Student: A histidine on a helix stands out at this site on Croceimicrobium shikimate kinase. How does our nanobody meet it?
Target: MKISLLGYMGSGKSSLAKLLAAHLELPLLDLDHLIEEECGQSVSELIFNRGELFFRQKEREILLDILQKPDFVLALGGGTPCYYDNMDQVNRSSISIYLERSIQDLYDVLAKDRRERPLIAHLADQDLKEFIAKHLFERREFYEKAIFKISQKQKDEEERLHSILNYLK
Starting nanobody: QVQLQESGGGLVQAGGSLRLSCAASGSTSGIVIMGWYRQAPGKEREFVAAISINGKTTYADSVKGRFTISRDNAKNTVYLQMNSLKPEDTAVYYCAVLDILDDGRQYWGQGTQVTVSS

Computed backbone of the complex, before any changes:
């Protein structure tokens, strides 16, 4: 069984992938982490030293290798679906699930700890929401290619897990 | 991850000017606000100025009219032009950015010393 989770930053991909992998007794894979292991650098360092084109080529190479494995729960990077034919390859080899969140919910995740993020007090709520909305709009056509979608109306992580398990039945 | 490199600090006479810069590198496409904080000896770190991705600026009352924040989006660099400097402006100045694509994490520079002599 091969499952790929995707969505915008703050959608809960990593947390839900962990729960799903534990429930199904499948290997948990994180694409960004695996790229970092193969390249010996963080994603940030890799993009800085080698450029974004190199990073996206390496990301695709490692993604295709993962998709050959027999069993997994894979958390994609937020940008992974938007490049090359990555979503087509993901959909040929795995069951893809888009974790949808509202702009308000994504904003709330960012605003949760103002002590860690004091600059957020100087960013108008509407400006942050507009940035999220614009960026999400540009990516939505790629996310909507997923085989299943967990609606933004399902906010509880256990409800989302249960819905995924029902889709996989 | 975002990495920040500050420059432009130093020693200056009261009434003088300095220009600080801070270049962001690494994964910078999610930076929505950049800013400057400062910390004087024996004091808490305090806000100085911020500039959003849309160019909206905010200043602490103590620096309004004397300091100007700007950014170059192509270089991912924020600047602080400090004019009419006072001894009270003596501090370590820290660059900060909020990156929504990296778990909404705020990143800090290492700081650059500004010393204003009378």
């Amino acid at each position: 069984m091969k499952i790929s989770l995707l969505g915008y930053m703050g959608s809960g991909k990593s947390s839900l992938a962990k729960l799903l992998a534990a429930h199904l007794e499948l290997p948990l894979l994180d694409l960004d982490h695996l790229i970092e292991e193969e390249c010996g650098q963080s994603v940030s360092e890799l993009i800085f030293n080698r450029g974004e084109l190199f990073f996206r080529q390496k990301e695709r190479e490692i993604l295709l290798d993962i998709l050959q494995k027999p069993d997994f729960v894979l958390a994609l990077g937020g940008g992974t679906p938007c490049y090359y034919d990555n979503m087509d390859q993901v959909n040929r080899s795995s069951i893809s699930i888009y974790l949808e969140r509202s702009i308000q919910d994504l904003y709330d995740v960012l605003a949760k700890d103002r002590r860690e993020r004091p600059l957020i007090a100087h960013l108008a709520d509407q400006d942050l929401k507009e940035f999220i909305a614009k960026h999400l709009f540009e990516r939505r056509e790629f996310y909507e290619k997923a085989i299943f979608k967990i609606s933004q109306k399902q906010k509880d992580e256990e409800e989302r897990l249960h819905s995924i398990l029902n889709y996989l039945k | 991850q975002v990495q920040l490199q500050e420059s432009g600090g130093g020693l200056v006479q009261a009434g003088g000017s300095l220009r600080l810069s801070c270049a962001a590198s690494g994964s910078t496409s999610g930076i929505v606000i950049m800013g400057w904080y400062r910390q004087a000896p024996g004091k808490e770190r305090e806000f100085v100025a911020a500039i959003s991705i849309n160019g909206k600026t905010t200043y602490a009352d103590s620096v309004k009219g004397r300091f100007t924040i700007s950014r170059d989006n192509a270089k991912n660099t924020v600047y602080l032009q400090m004019n009419s400097l006072k001894p009270e402006d003596t501090a370590v100045y820290y660059c900060a950015v909020l990156d929504i694509l990296d778990d909404g994490r705020q990143y800090w520079g290492q700081g650059t010393q500004v010393t204003v002599s009378s």

Tutor: Binder I33, F47 and A50 rest against that histidine, target H122, while CDR3 reaches target R117, L119 and F131. Numbering is sequential along each chain, not an antibody scheme, and all mutations are in the binder. Every structure and outcome here is computed, with no measured affinity behind it.

Student: True or false: V97F with G104L, in CDR3, would outperform the start.

Tutor: False, they are predicted to roughly tie. L104 keeps glycine's backbone hydrogen bond to target R117 and adds packing on M9, L110 and R117. But binder I100 loses target L110 and L128, perhaps cancelling the gain. Position 97 only grazes the target either way.

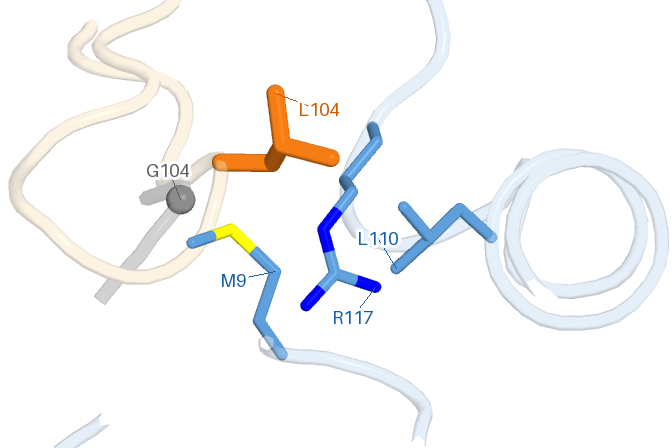
G104L beside target M9, L110 and R117, with the old side chain gray, the new orange and the target blue. These views use one predicted model apiece and draw its polar contacts as dashes; the text counts only contacts that most of the models share.

Student: Which direction does binding move with I100V and G104R?

Tutor: Downward, in the prediction, with no reliable pose. Valine may be too short for I100's hydrophobic patch of target L110, L128 and F131, and R104 would put positive charge beside target R117.

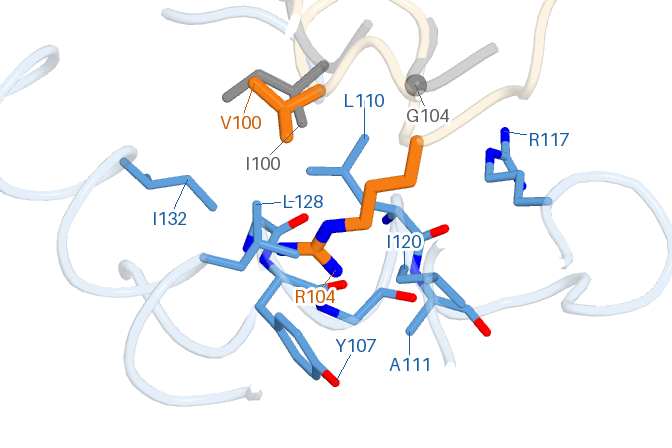
I100V and G104R, laid onto the parent's pose, near target L110, R117 and L128.

Student: How does affinity change with A50F and D103Q?

Tutor: Predicted affinity falls, and the placement is uncertain. Phenylalanine may crowd target H122 where CDR2's small A50 fits. D103 bonds to target R117 through its backbone, so that contact doesn't explain a loss.

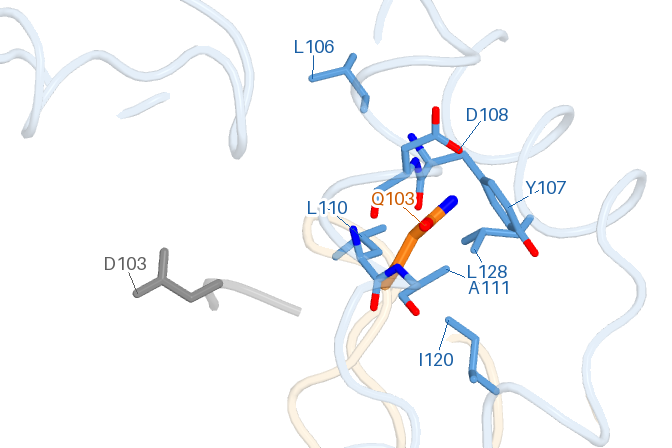
D103Q, laid onto the parent's pose, near target L110, A111 and I120.

Student: Would skipping K56R with R105F mean missing a better binder?

Tutor: Yes, it is predicted to bind better and becomes the parent, the design we build on. In CDR2, K56 hardly reaches the target, whereas R56 packs on target A124 and forms a salt bridge with D127. Binder S52 and N54 also engage target D127 and E130. Position 105 goes from no steady contact to brushing target R117, so the arginine is the likelier contributor, though unproven.

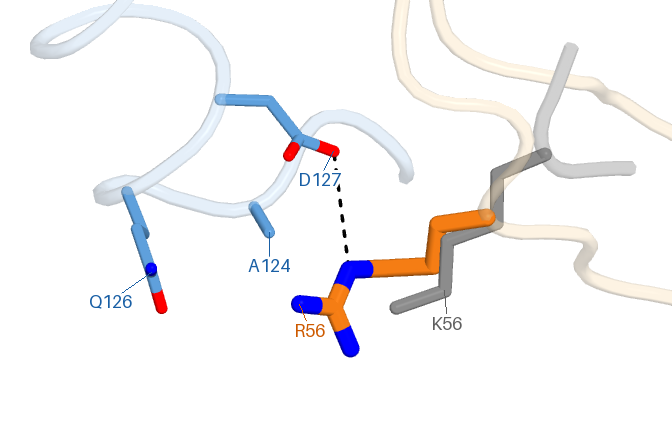
K56R beside target A124, Q126 and D127.

Student: Do V97L, L98Y and G104Y do anything to binding?

Tutor: Yes, they greatly weaken predicted binding, leaving no dependable pose. L98 nestles against target R117, L119 and I120, and tyrosines at 98 and 104 may overfill that region.

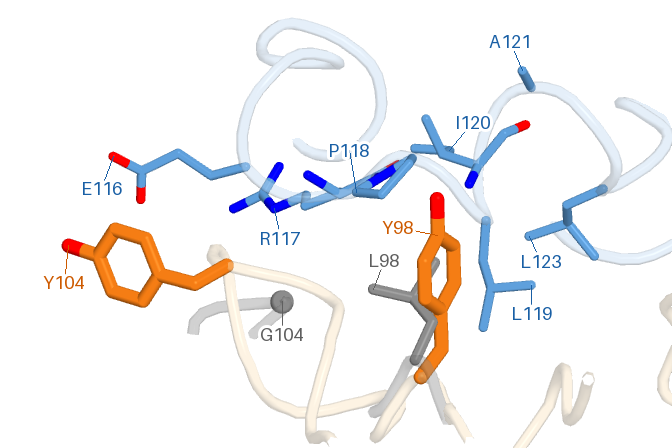
L98Y and G104Y, laid onto the parent's pose, near target R117, L119 and I120.

Student: What's the verdict on I53L, I100R and L101W?

Tutor: Very unfavourable, with no trustworthy modelled pose. The original residues all touch target F131. Charge in I100's greasy patch could be costly, as could tryptophan's bulk near target H135.

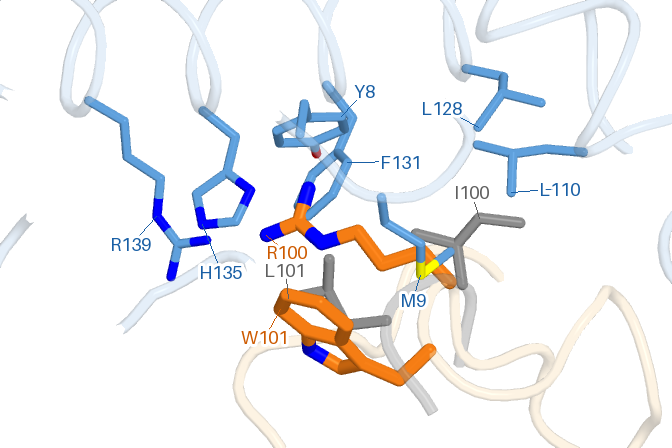
I100R and L101W, laid onto the parent's pose, near target L128, F131 and H135.

Student: True or false: T58N with D103E would outperform the parent.

Tutor: False, it is expected to underperform. N58 adds a hydrogen bond to target H122's backbone, and E103 keeps the backbone bond to target R117. However, binder V32, I33 and N54 lose packing on target L123, H122 and D127 respectively, which may outweigh the gains.

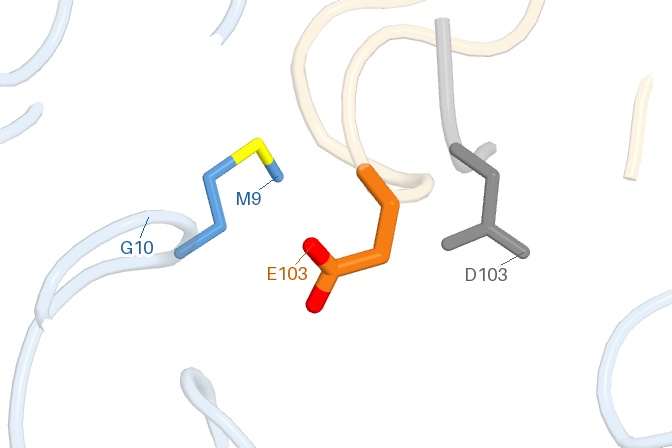
D103E near target M9 and G10.

Student: Which way does binding go with R56K and A96Y?

Tutor: Far downward, by prediction, with no settled pose. Reverting to lysine probably gives up the bridge to target D127, and tyrosine may not fit where A96 meets target L119.

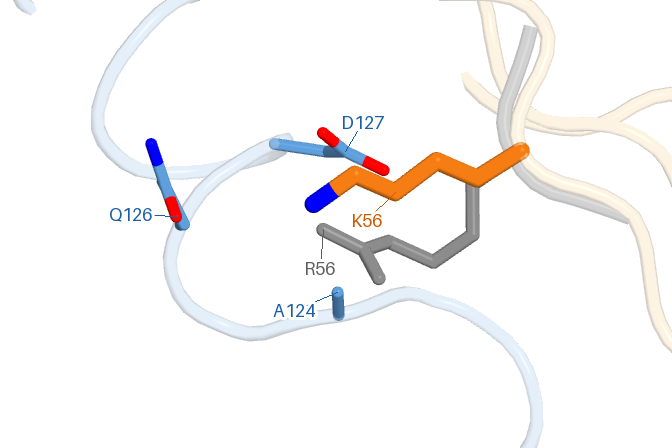
R56K, laid onto the parent's pose, near target A124, Q126 and D127.

Student: Describe the effect of S27E with T58A.

Tutor: Predicted affinity falls. Position 27, in CDR1, stays peripheral. Alanine loses most of T58's packing on target H122, the likelier cause.

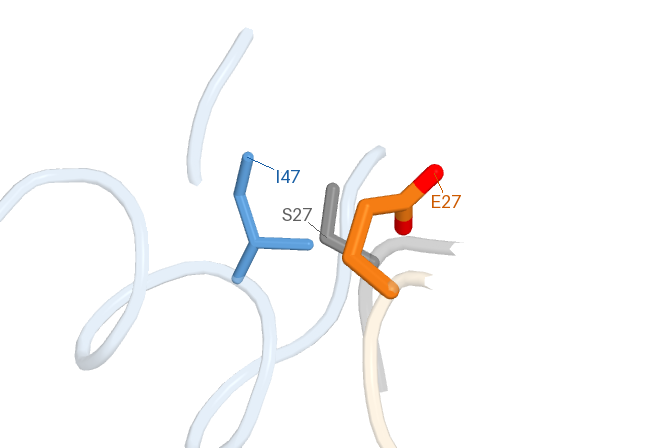
S27E near target I47.

Student: Would I miss a better binder by dropping I33A, D103E and G104L?

Tutor: Yes, predicted binding is far better, making this the parent. A33 keeps only target L123, giving up L119 and H122. E103 trades target R117 for hydrogen bonds to S44. L104 packs on target L110 and R117 while retaining its backbone bond, and binder T58 now bonds to H122's backbone. D103E and G104L brought no gain with earlier partners, so the combination may matter.

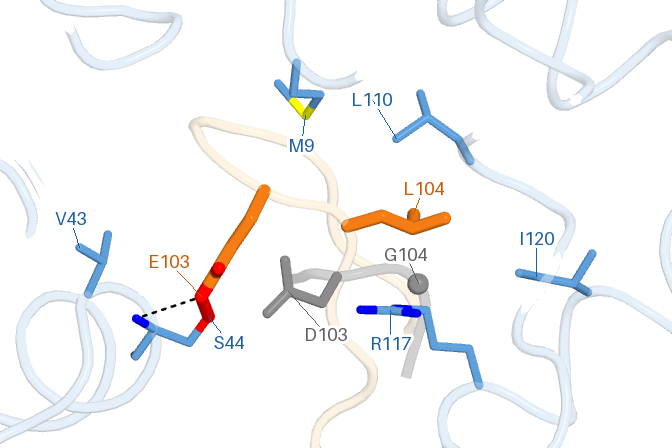
D103E and G104L near target S44, L110 and R117.

Student: Does binding respond to N54L, L98G and L104Y?

Tutor: Yes, it is predicted to weaken sharply, and the pose is unresolved. Leucine cannot make N54's hydrogen bonds to target D127 and E130, glycine removes L98's packing on target L119 and I120, and tyrosine may be too large at 104.

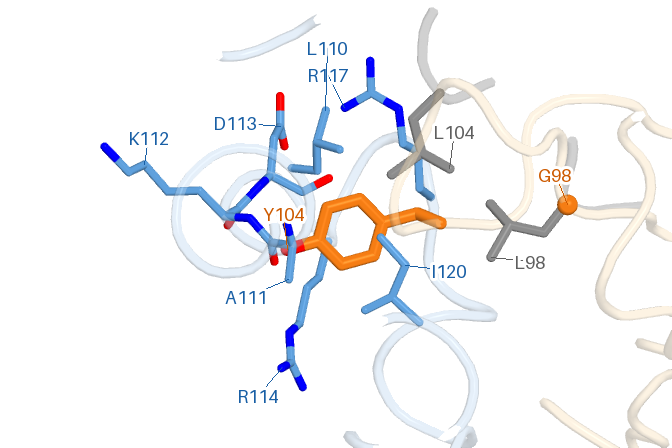
L98G and L104Y, laid onto the parent's pose, near target L110, R117 and I120.

Student: And the verdict on R56Y with T58Q?

Tutor: Unfavourable, with much weaker computed binding. Y56 packs on target A124 but loses the salt bridge to D127. Q58 bonds to target H122 itself instead of its backbone, and binder E103 loses target S44. The missing charge pair is a plausible cause.

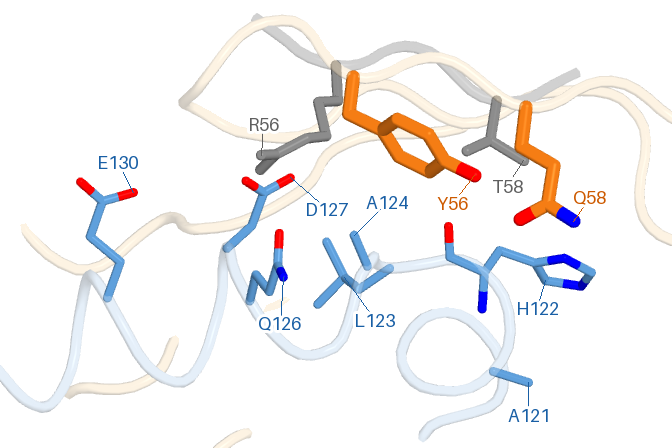
R56Y and T58Q near target H122, A124 and D127.

Student: True or false: S27L, N54L and L98I together would beat the parent.

Tutor: False, they are predicted to fall far short, without a credible pose. N54's polar bonds are again removed, and isoleucine's earlier branching may suit target L119 and I120 poorly. S27 has little contact to lose.

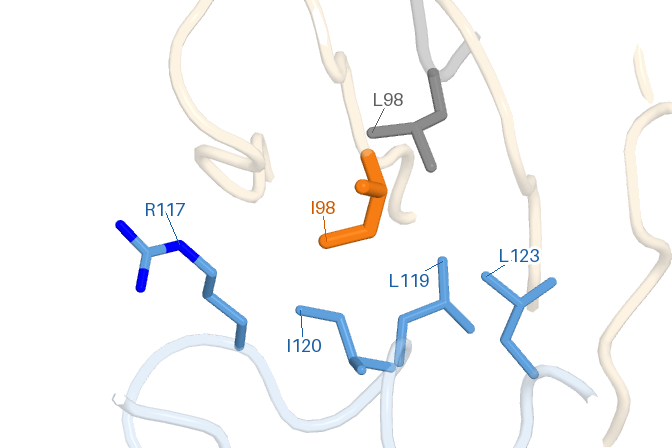
L98I near target R117, L119 and I120.

Student: Where does binding move with T58N and I100M?

Tutor: Upward, in the model, and both carry forward. N58 preserves the bond to target H122's backbone. Flexible M100 keeps target M9 and F131, loses Y8 and gains L128 and I132. That better fill may explain it, although binder A96 and L98 lose target L119, and neither mutation appears alone.

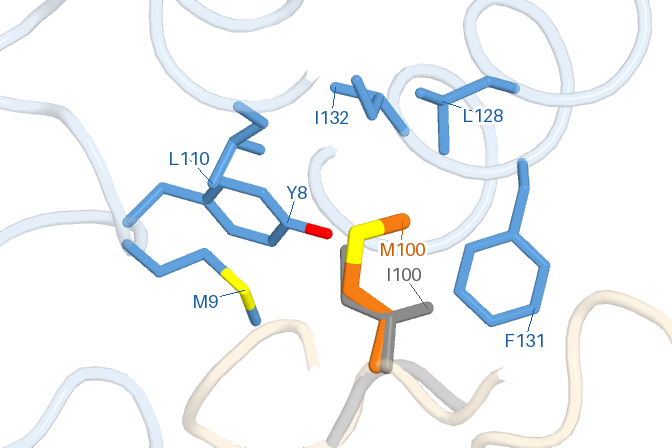
I100M among target M9, L128, F131 and I132.

Student: What happens to affinity with S29I, S52G and D102G?

Tutor: Predicted affinity falls steeply. Binder D102, despite lying near the target's acidic D32 and E59, forms salt bridges with the target's R56 and R139 and bonds to G79's backbone. Glycine forfeits all that, and G52 loses serine's hydrogen bond to target D127. Position 29 remains marginal.

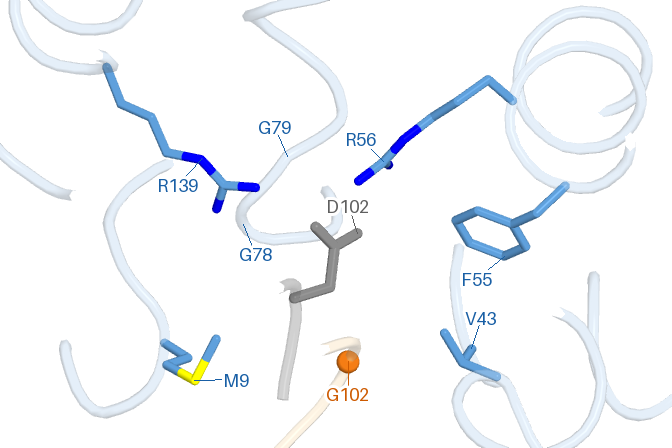
D102G near target R56, G79 and R139.

Student: Would omitting the pair alone, S52G and D102G, cost me a better binder?

Tutor: No, predicted binding declines. The same polar contacts vanish, and binder N54 loses its bond to target D127. The drop is smaller without S29I, which that residue's faint contacts don't explain.

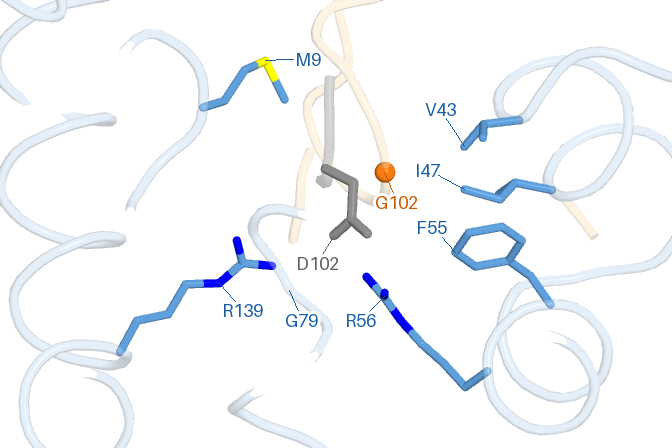
D102G near target I47, R56 and R139.

Student: Do T28S, R56L and D102S affect binding?

Tutor: Yes, it is modelled as much weaker. L56 still touches target D127 but cannot pair with its charge, and S102 leaves the target arginines for S44. Losing salt bridges in both CDR2 and CDR3 probably matters more than T28's slight touch on target E52.

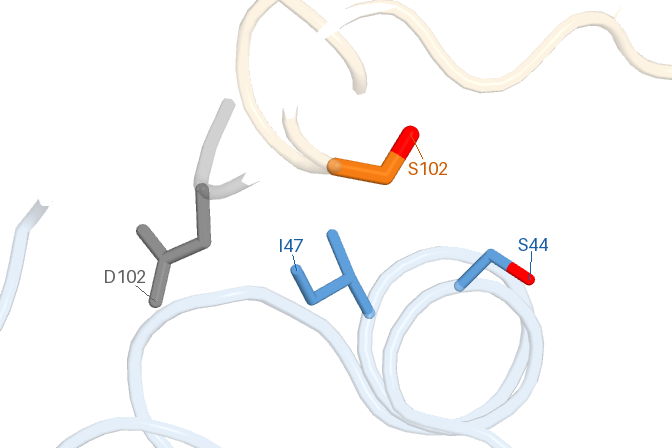
D102S near target S44 and I47, with the parent laid onto the new pose.

Student: What's the verdict on S52G with N54G?

Tutor: Unfavourable, with weaker predicted binding. The glycines lose CDR2's hydrogen bonds to target D127 and E130, and binder D102 loses target G79. A new bond from binder R56 to target Q126 apparently cannot compensate.

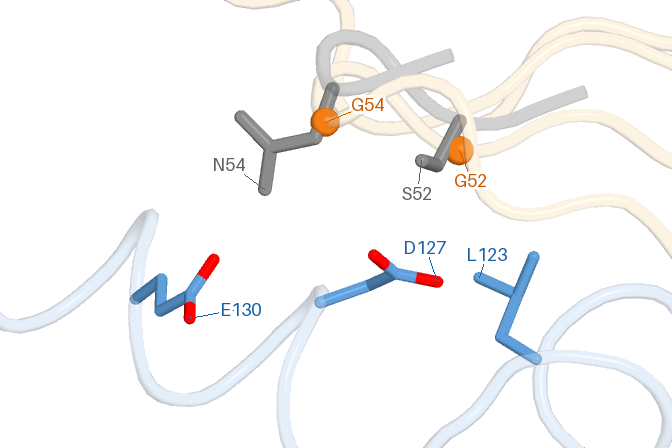
S52G and N54G near target L123, D127 and E130.

Student: Which design is best overall?

Tutor: The one from the T58N and I100M step, carrying I33A, K56R, T58N, I100M, D103E, G104L and R105F. It has a confident modelled interface and is predicted to bind far better than the start.
Its sequence: QVQLQESGGGLVQAGGSLRLSCAASGSTSGIVAMGWYRQAPGKEREFVAAISINGRTNYADSVKGRFTISRDNAKNTVYLQMNSLKPEDTAVYYCAVLDMLDELFQYWGQGTQVTVSS

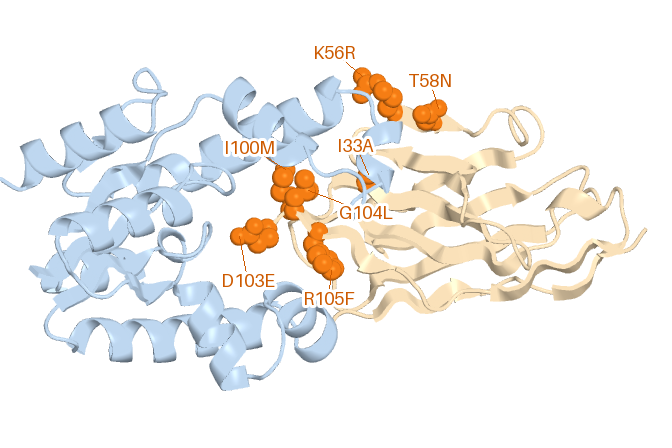
The final complex, target pale blue and binder pale orange, with changed side chains as orange spheres.

Student: So what does this target want?

Tutor: The predictions favor polar partners for target D127 and E130: binder S52, N54 and R56. They favor aspartate at 102, facing target R56 and R139, and threonine or asparagine at 58, reaching H122's backbone. They also favor medium-sized hydrophobic side chains: methionine at 100 against target L128, F131 and I132, and leucines at 98 and 104 around target I120 and R117. Binder Y37, Q106 and W108 cover target P118 and L119 throughout the best design's framework and CDR3 edge.

They disfavor stripping those polar side chains, arginine at 100 or 104, and aromatic bulk at 50, 96, 98 or 104. Since every step combines mutations, each single-position preference remains an inference.